# Substitutions in a nanobody facing a charged helical surface

A helical surface that mixes charged and hydrocarbon side chains poses a chemical dilemma. Covering its nonpolar groups releases water favorably, but covering the neighboring charges removes water that must be replaced by polar partners. The target here, a hemerythrin HHE cation binding domain protein from Chrysiogenaceae, presents such a site, with leucine, alanine and valine lying among acidic and basic residues. The binder is a nanobody of 118 residues. All structures and changes in binding described here are predicted by computation, and none is measured.

Target sequence: MALIQELIHDHKELFCLLDEVRQLGVGNETGRQKLMGAKKALLAHLEKEDRHLYPKLEQASRQDPRLGKIYSSFASEMDEISRFAVAFFEHPWEEKNRLDFARDFGKLYATLRQRISREESILYREFEKLST

Starting nanobody sequence: QVKLEESGGGLVQAGGSLRLSCAASGRGFILYNVGWFRQTPGKERELVAAIEFLDGTTHYADSVKGRFTISRDNAKSTVYLQMNSLKPEDTAVYYCAAFRPGEPDPYWGPGTQVTVSS

Backbone model:
């Protein structure tokens, strides 16, 4: 179906927004607006996965221990990453803490990129195997 | 599955204030819309206030606008209802609920009693 293609598109949109935030910085309103747009894009994407992806993988994992290990790893990491990302986006970033912003943004960016690579190469492919 | 627990209810004089807390556990709570509902004996639960997960948009019943404020702290997995200028008609059991599109039933907390004496 179209779910996996939509999720991959969400990843591309998120990184487009994050790349714009990196260029603009948070010392101006346009950059801060893009940061909030990236937050919304991430949250909407995660809600899609939690509602449409994870329940089906959870159900299938009950009869497949290999899939169960994959599911559990990704589900646990999802909670940790989402809490970390939301805390980052909700921080009151100002010009005076732009160096801290740049450091923490880099950590978030790298974390999300690594996670997304694993989702597309592992998790989404396992989901597609369920839908033939 | 989200589990919710309310706290902060009690007895208060009219004109007073209370702050209710809804603490959540379970995966994905920050991806849920959260609302406060209240119920008096013999009546259906009515929405008091809600906060949307996506952008924090808030909604209030007309009877509480300007007096009640809903907020959420995602780091603590907690939603608050600040209730100011309380009136005897605010007396009810207050319930926290987590809900989202595509799920038929909200997750409900057990409720907390708020009693406003005149």
């Amino acid at each position: 179906m179209a779910l996996i293609q939509e999720l991959i598109h969400d990843h591309k949109e998120l990184f487009c927004l994050l790349d714009e935030v990196r260029q603009l910085g948070v010392g101006n309103e346009t950059g801060r607006q893009k940061l909030m747009g990236a937050k919304k894009a991430l949250l909407a994407h995660l809600e899609k996965e939690d509602r449409h992806l994870y329940p089906k993988l959870e159900q299938a994992s009950r009869q497949d221990p290999r899939l169960g290990k994959i599911y559990s790893s990704f589900a646990s990491e999802m909670d940790e990453i989402s809490r970390f990302a939301v805390a980052f986006f909700e921080h009151p970033w100002e010009e005076k803490n732009r160096l801290d912003f740049a450091r923490d943004f880099g950590k978030l960016y790298a974390t999300l990129r690594q996670r997304i690579s694993r989702e597309e190469s592992i998790l989404y492919r396992e989901f597609e195997k369920l839908s033939t | 599955q989200v589990k919710l627990e309310e706290s902060g209810g009690g007895l208060v004089q009219a004109g007073g204030s209370l702050r209710l807390s809804c603490a959540a556990s379970g995966r994905g709570f920050i991806l849920y819309n959260v609302g406060w509902f209240r119920q008096t004996p013999g009546k259906e639960r009515e929405l008091v206030a809600a906060i949307e997960f996506l952008d924090g948009t808030t909604h209030y019943a007309d009877s509480v606008k300007g007096r009640f404020t809903i907020s959420r702290d995602n780091a603590k997995s907690t939603v608050y209802l600040q209730m100011n200028s309380l009136k005897p008609e605010d007396t009810a059991v207050y319930y926290c609920a987590a809900f989202r599109p595509g799920e038929p039933d909200p997750y409900w907390g057990p409720g907390t009693q708020v009693t406003v004496s005149s």

Numbering runs sequentially along each chain and follows no antibody scheme. In the starting model, the nanobody's CDR1 loop reaches target Leu46, Asp50, Ala75, Asp79, Ser82 and Val86. CDR2 covers target Lys40, Leu43, Ala44 and Glu47, CDR3 meets Asp50 and Arg51, and the framework contacts Arg83, Val86 and Glu90. Every substitution is made in the nanobody, and each trial is compared with the parent sequence, meaning the best design up to that point.

## Lysine in place of Arg100

Lysine in place of Arg100, in CDR3, is predicted to destabilize the complex. Arginine forms a salt bridge with target Asp50 and lies against target Arg51, whereas lysine keeps only the bridge. Positive charge alone thus seems insufficient, perhaps because arginine's flat guanidinium group offers more contact surface. The parent sequence is retained.

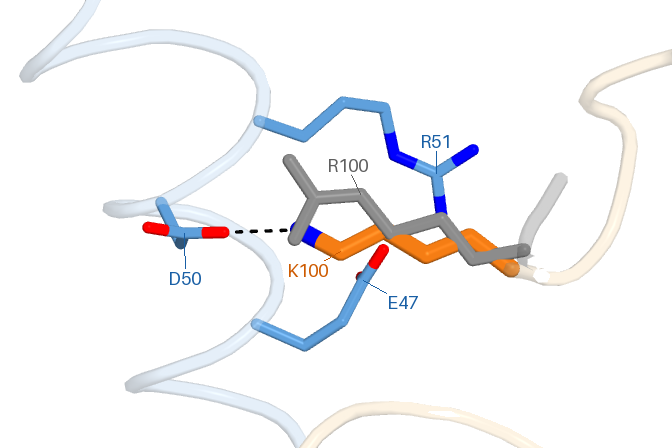
Lysine in place of Arg100 near target Glu47, Asp50 and Arg51, with the old side chain gray, the new one orange and target residues blue. Here and below, any dashes link polar atoms that lie close in one sampled model; the text goes by what most predictions agree on, which may be fewer bonds.

## Isoleucine in place of Phe53

With isoleucine in place of Phe53, in CDR2, predicted affinity decreases sharply. The phenyl ring rests on target Leu43 and Glu47, but the variant cannot be placed reliably on the target. Isoleucine is also hydrophobic, so the ring's size or flatness probably matters. Phe53 stays.

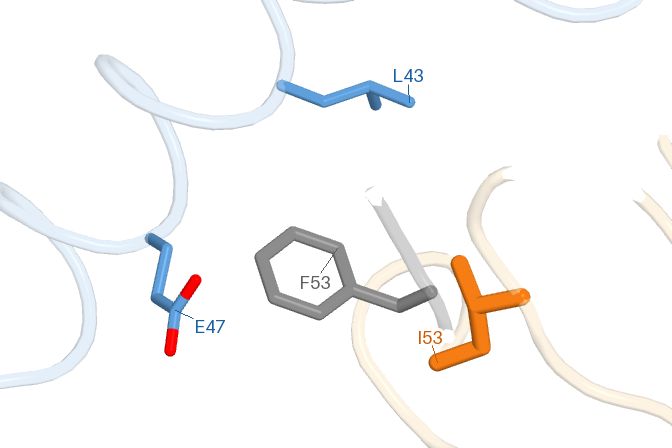
Isoleucine in place of Phe53, with target Leu43 and Glu47.

## Lysine in place of Pro101

Lysine in place of Pro101, in CDR3, is predicted to be advantageous. Proline only grazes target Arg51, while the new residue forms a backbone hydrogen bond with it. Removing the proline ring frees an amide NH and loosens the loop, which may matter more than the added charge. Although binder Arg27 loses its salt bridge to target Asp50, this variant becomes the parent sequence.

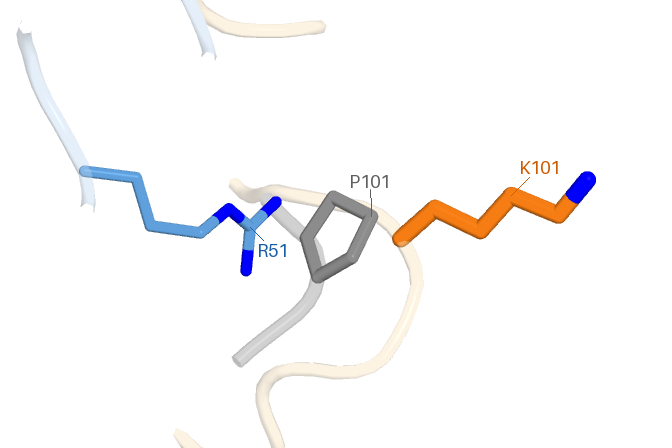
Lysine in place of Pro101, with target Arg51.

## Threonine in place of Arg27 and leucine in place of Ile30

Threonine in place of Arg27, together with leucine in place of Ile30, is predicted to stabilize the complex. Within CDR1, position 27 exchanges contact with target Ala75 for Asp79. Position 30, which in the parent sequence meets only Ser82, now also reaches Arg83 and Val86, while binder Asp55 leaves target Lys40. Leucine's more distant branch point may suit this patch, but the trial cannot separate the two substitutions. Both are carried forward.

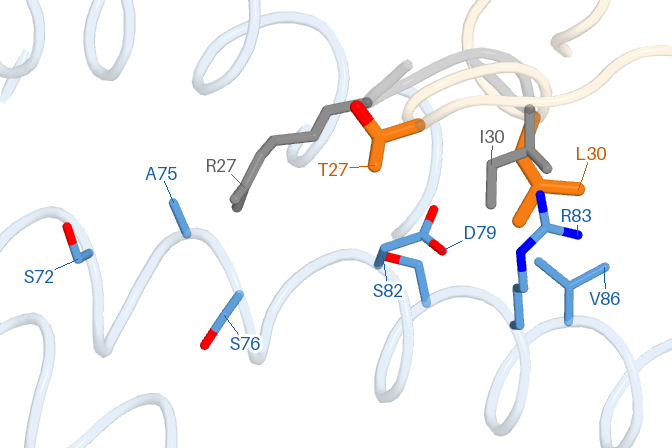
Threonine in place of Arg27 and leucine in place of Ile30, with target residues including Ala75, Asp79, Ser82, Arg83 and Val86.

## Glutamine in place of Phe29

Glutamine in place of Phe29, in CDR1, is expected to hurt considerably. Either residue merely brushes target Arg83. Elsewhere, binder Thr27 loses target Asp79, Gly28 gains a backbone hydrogen bond to it, and Asp55 and Arg100 pick up target Lys40 and Glu47, respectively. These shifts do not explain the penalty, and the ring may instead support the loop from within. Phe29 is kept.

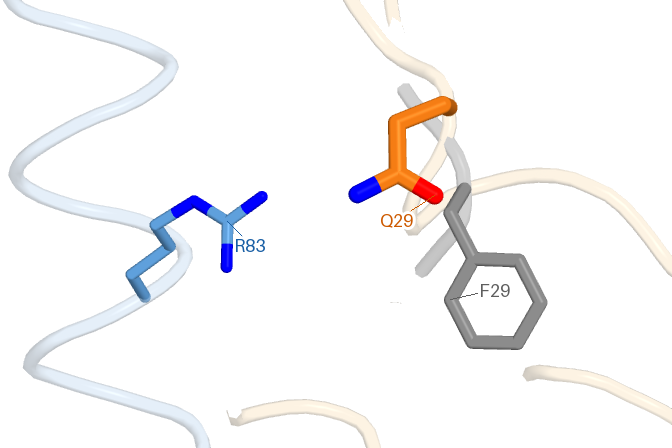
Glutamine in place of Phe29, with target Arg83.

## Asparagine in place of Phe53

Asparagine in place of Phe53 is predicted to be highly damaging. Where the ring covers target Leu43 and Glu47, the variant yields no dependable binding geometry. A short, polar amide is presumably a poor cover for leucine and the methylene groups of glutamate. The parent sequence is unchanged.

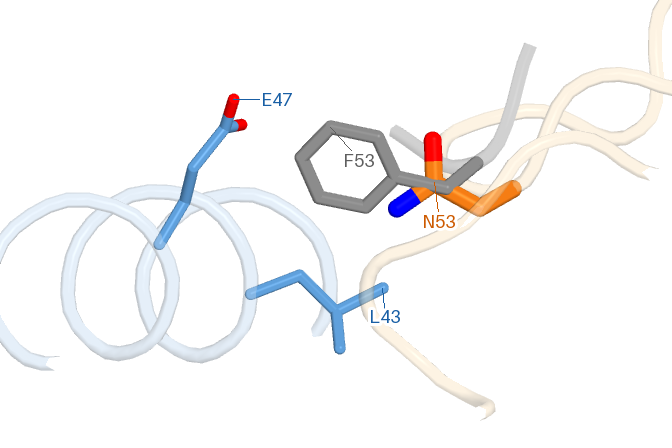
Asparagine in place of Phe53, with target Leu43 and Glu47.

## Isoleucine in place of Leu31

With isoleucine in place of Leu31, in CDR1, predicted affinity increases. Both isomers contact target Leu46, Glu47 and Asp50. Binder Asp55 regains target Lys40, and binder Arg100 trades its contact with Arg51 for Glu47. Branching nearer the backbone may refine the fit, although the contacts leave the cause uncertain. Ile31 joins the parent sequence.

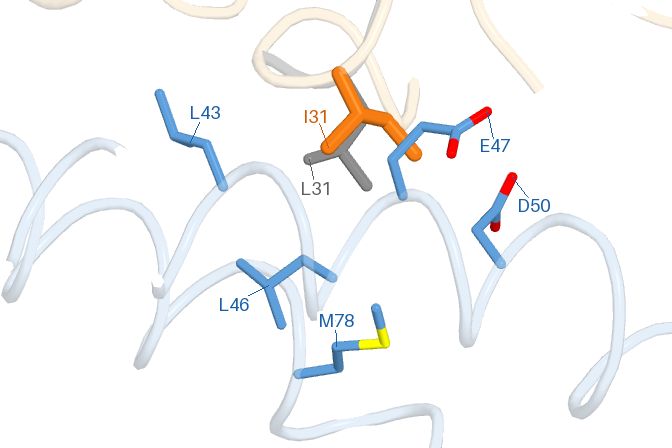
Isoleucine in place of Leu31, with target Leu43, Leu46, Glu47, Asp50 and Met78.

## Arginine in place of Thr27

Arginine in place of Thr27 is predicted to be tolerated, with essentially no change in binding. The restored arginine lies against target Ala75 instead of Asp79 and forms no salt bridge. This indifference suggests that Leu30 supplied most of the earlier paired gain, though the background now includes Ile31. Thr27 remains.

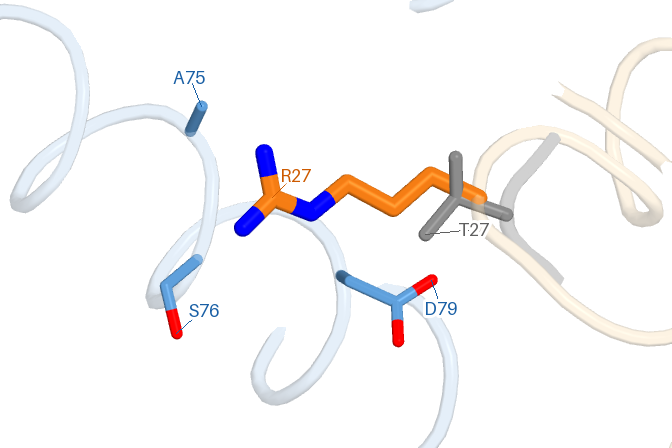
Arginine in place of Thr27, with target Ala75, Ser76 and Asp79.

## Serine in place of Gly28 and methionine in place of Leu30

Serine in place of Gly28, combined with methionine in place of Leu30, is predicted to destabilize the complex severely. In the parent sequence, Gly28 skims target Asp79 and Leu30 meets Ser82, Arg83 and Val86; the variant's placement is uncertain. Serine could restrict the loop, or flexible methionine could fit less well, and their effects cannot be separated. Neither is adopted.

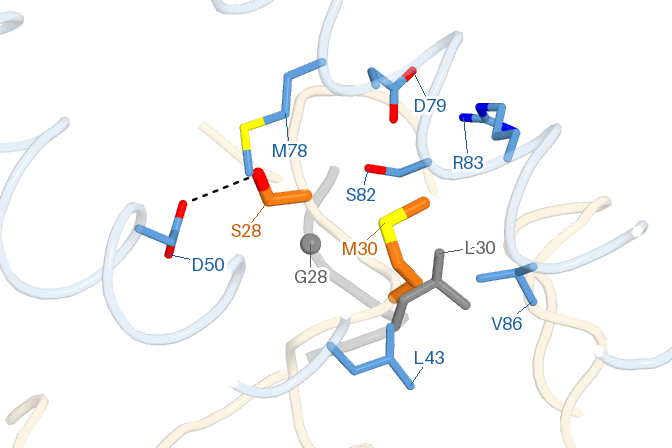
Serine in place of Gly28 and methionine in place of Leu30, with target residues including Asp79, Ser82, Arg83 and Val86.

## Tryptophan in place of Arg100

Tryptophan in place of Arg100 is expected to hurt badly. Arginine lies along target Glu47 and pairs with Asp50, whereas the variant has no trustworthy bound arrangement. An indole is flat but bulky and uncharged, and probably cannot satisfy these acidic neighbors. Arg100 is retained.

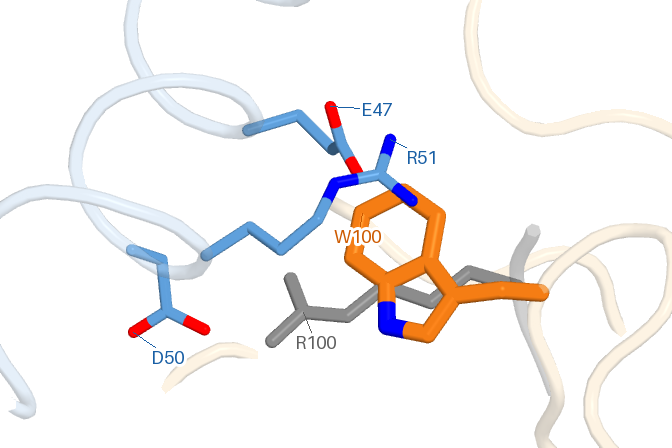
Tryptophan in place of Arg100, laid onto the parent sequence's pose, with target Glu47, Asp50 and Arg51.

## Aspartate in place of Leu30

With aspartate in place of Leu30, predicted affinity decreases steeply. The model no longer settles on a complex, so nothing identifiable replaces leucine's contacts with target Ser82, Arg83 and Val86. Despite the nearby arginine, the patch appears to favor hydrocarbon over a carboxylate that is costly to dehydrate. Leu30 stays.

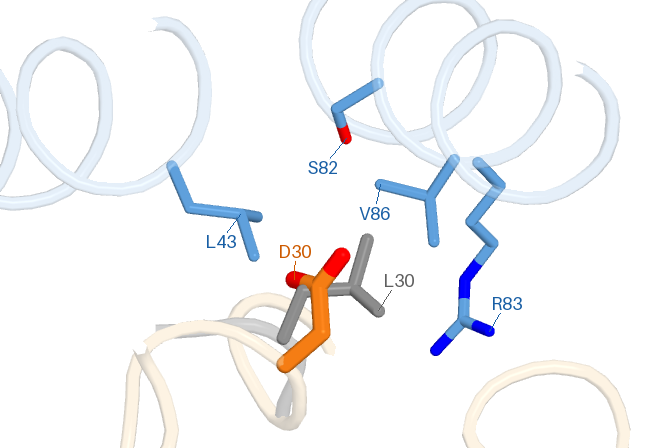
Aspartate in place of Leu30, laid onto the parent sequence's pose, with target Leu43, Ser82, Arg83 and Val86.

## Serine in place of Gly26

Serine in place of Gly26, in CDR1, is predicted to be very damaging. Glycine has only marginal contact with target Arg83, and serine adds an equally faint one with Asp79. The contacts offer no explanation, but the loop may need backbone angles that glycine adopts most easily. The substitution is discarded.

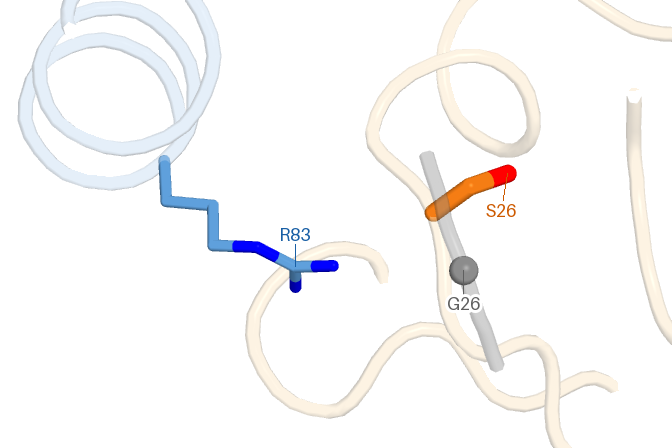
Serine in place of Gly26, with target Arg83.

## Alanine in place of Arg100

Alanine in place of Arg100 is predicted to destabilize the complex greatly. Its methyl group makes no persistent target contact, forfeiting both Glu47 and the salt bridge to Asp50. Binder Lys101 now leans on target Glu47 and Arg51, but loses its backbone hydrogen bond and brings its positive charge close to Arg51. Arg100 therefore seems to position the loop as well as supply a charge, and it is kept.

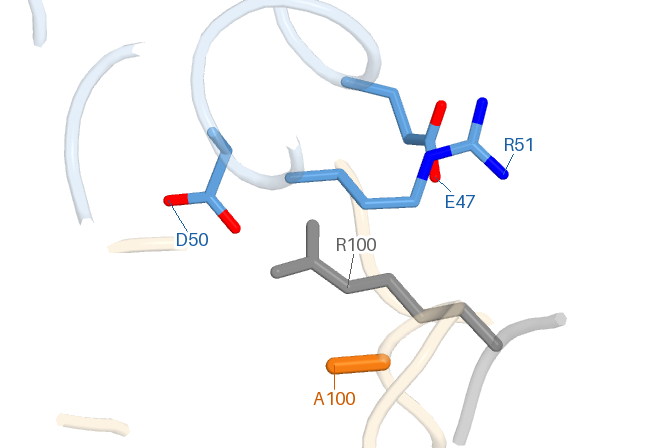
Alanine in place of Arg100, with target Glu47, Asp50 and Arg51.

## Tyrosine in place of Gly28 and histidine in place of Phe53

With tyrosine in place of Gly28 and histidine in place of Phe53, predicted affinity decreases greatly. The parent sequence's light touch on target Asp79 and ring contact with Leu43 and Glu47 give way to a poorly defined complex. Tyrosine might crowd CDR1, and histidine is smaller and more polar than phenylalanine, so either could be responsible. Both are set aside.

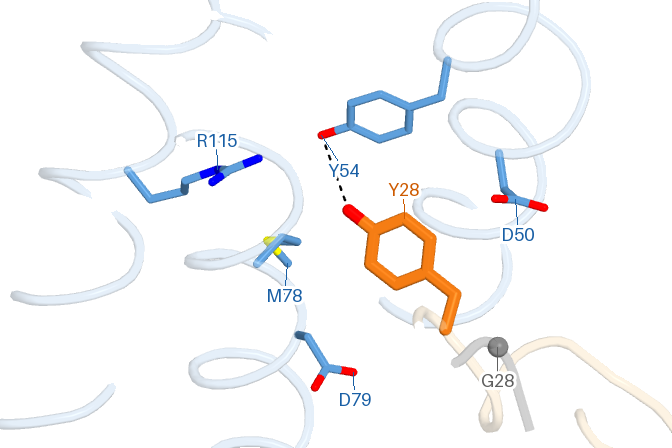
Tyrosine in place of Gly28, with target Asp50, Tyr54, Met78, Asp79 and Arg115.

## Glutamine in place of Leu30

Glutamine in place of Leu30 is expected to hurt substantially. Leucine spans target Ser82, Arg83 and Val86, while the variant finds no convincing orientation. Because a neutral amide shares aspartate's outcome, the loss of branched nonpolar surface is a likelier common cause than charge. The parent sequence stands.

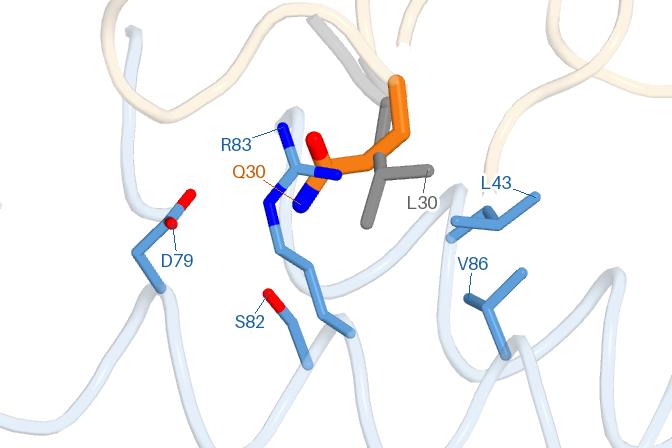
Glutamine in place of Leu30, laid onto the parent sequence's pose, with target Leu43, Asp79, Ser82, Arg83 and Val86.

## Leucine in place of Phe53

Leucine in place of Phe53 is predicted to be severely damaging. As with isoleucine, the model gives no reliable complex in which to look for the contacts with target Leu43 and Glu47. Moving the aliphatic branch does not help, which supports a preference for a broad, nonpolar ring. Phe53 remains.

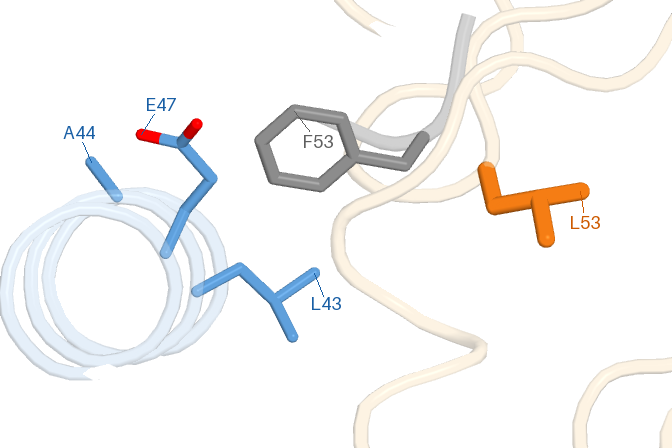
Leucine in place of Phe53, laid onto the parent sequence's pose, with target Leu43, Ala44 and Glu47.

## Aspartate in place of Gly102

Aspartate in place of Gly102, in CDR3, is predicted to be tolerated, leaving binding about the same. Both residues sit at the fringe of target Arg51, and no salt bridge appears, while binder Arg100 loses contact with target Glu47. The carboxylate probably stays in water, where it contributes little. Gly102 is kept.

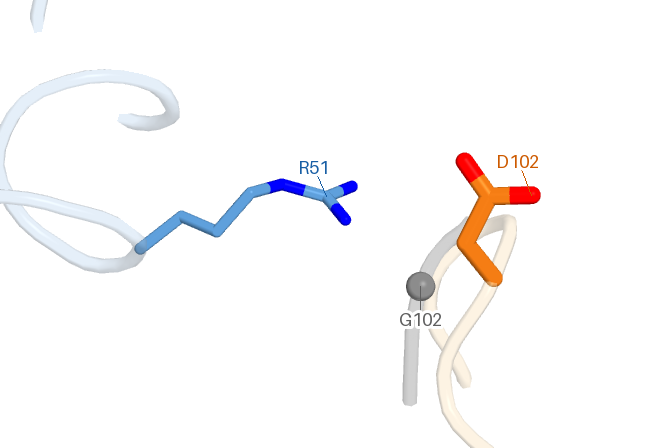
Aspartate in place of Gly102, with target Arg51.

## The resulting design and what the target favors

The best design carries Thr27, Leu30, Ile31 and Lys101. Its interface is modelled with confidence, and it is predicted to bind far better than the starting nanobody.

Final nanobody sequence: QVKLEESGGGLVQAGGSLRLSCAASGTGFLIYNVGWFRQTPGKERELVAAIEFLDGTTHYADSVKGRFTISRDNAKSTVYLQMNSLKPEDTAVYYCAAFRKGEPDPYWGPGTQVTVSS

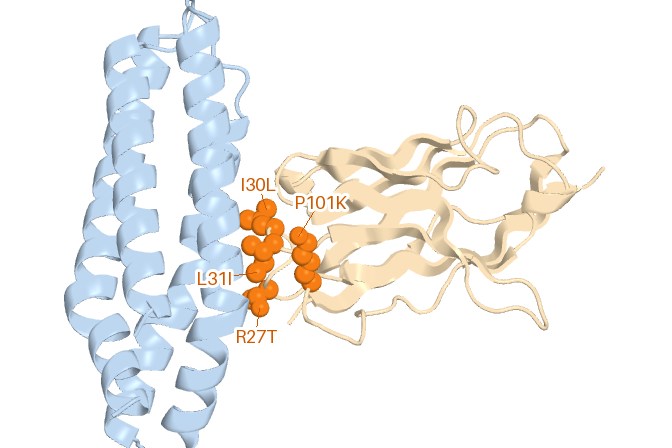
The whole final complex, with the target pale blue, the binder pale orange and side chains that differ from the start as orange spheres.

The predictions favor nonpolar side chains of particular shapes: the binder's Phe53 over target Leu43 and Glu47, Leu30 against Ser82, Arg83 and Val86, and Ile31 against Leu46, Glu47 and Asp50. In CDR3, they favor arginine at position 100 to pair with target Asp50, and lysine over proline at 101, whose backbone bonds to target Arg51.

Other binder contacts are present but untested by substitution. Leu54 covers target Lys40, Leu43 and Ala44, and Asp55 meets Lys40. In the framework, Asn74 touches target Val86 and hydrogen bonds to Glu90, while Ser77 hydrogen bonds to Arg83.

Binder positions 27 and 102 appear permissive for the residues tried. The predictions argue against polar residues at 30, aliphatic or small polar residues at 53, and replacing Arg100, even with lysine. They also favor preserving Gly26 and Phe29 despite their slight contact with the target, and possibly Gly28, which is changed only alongside other substitutions.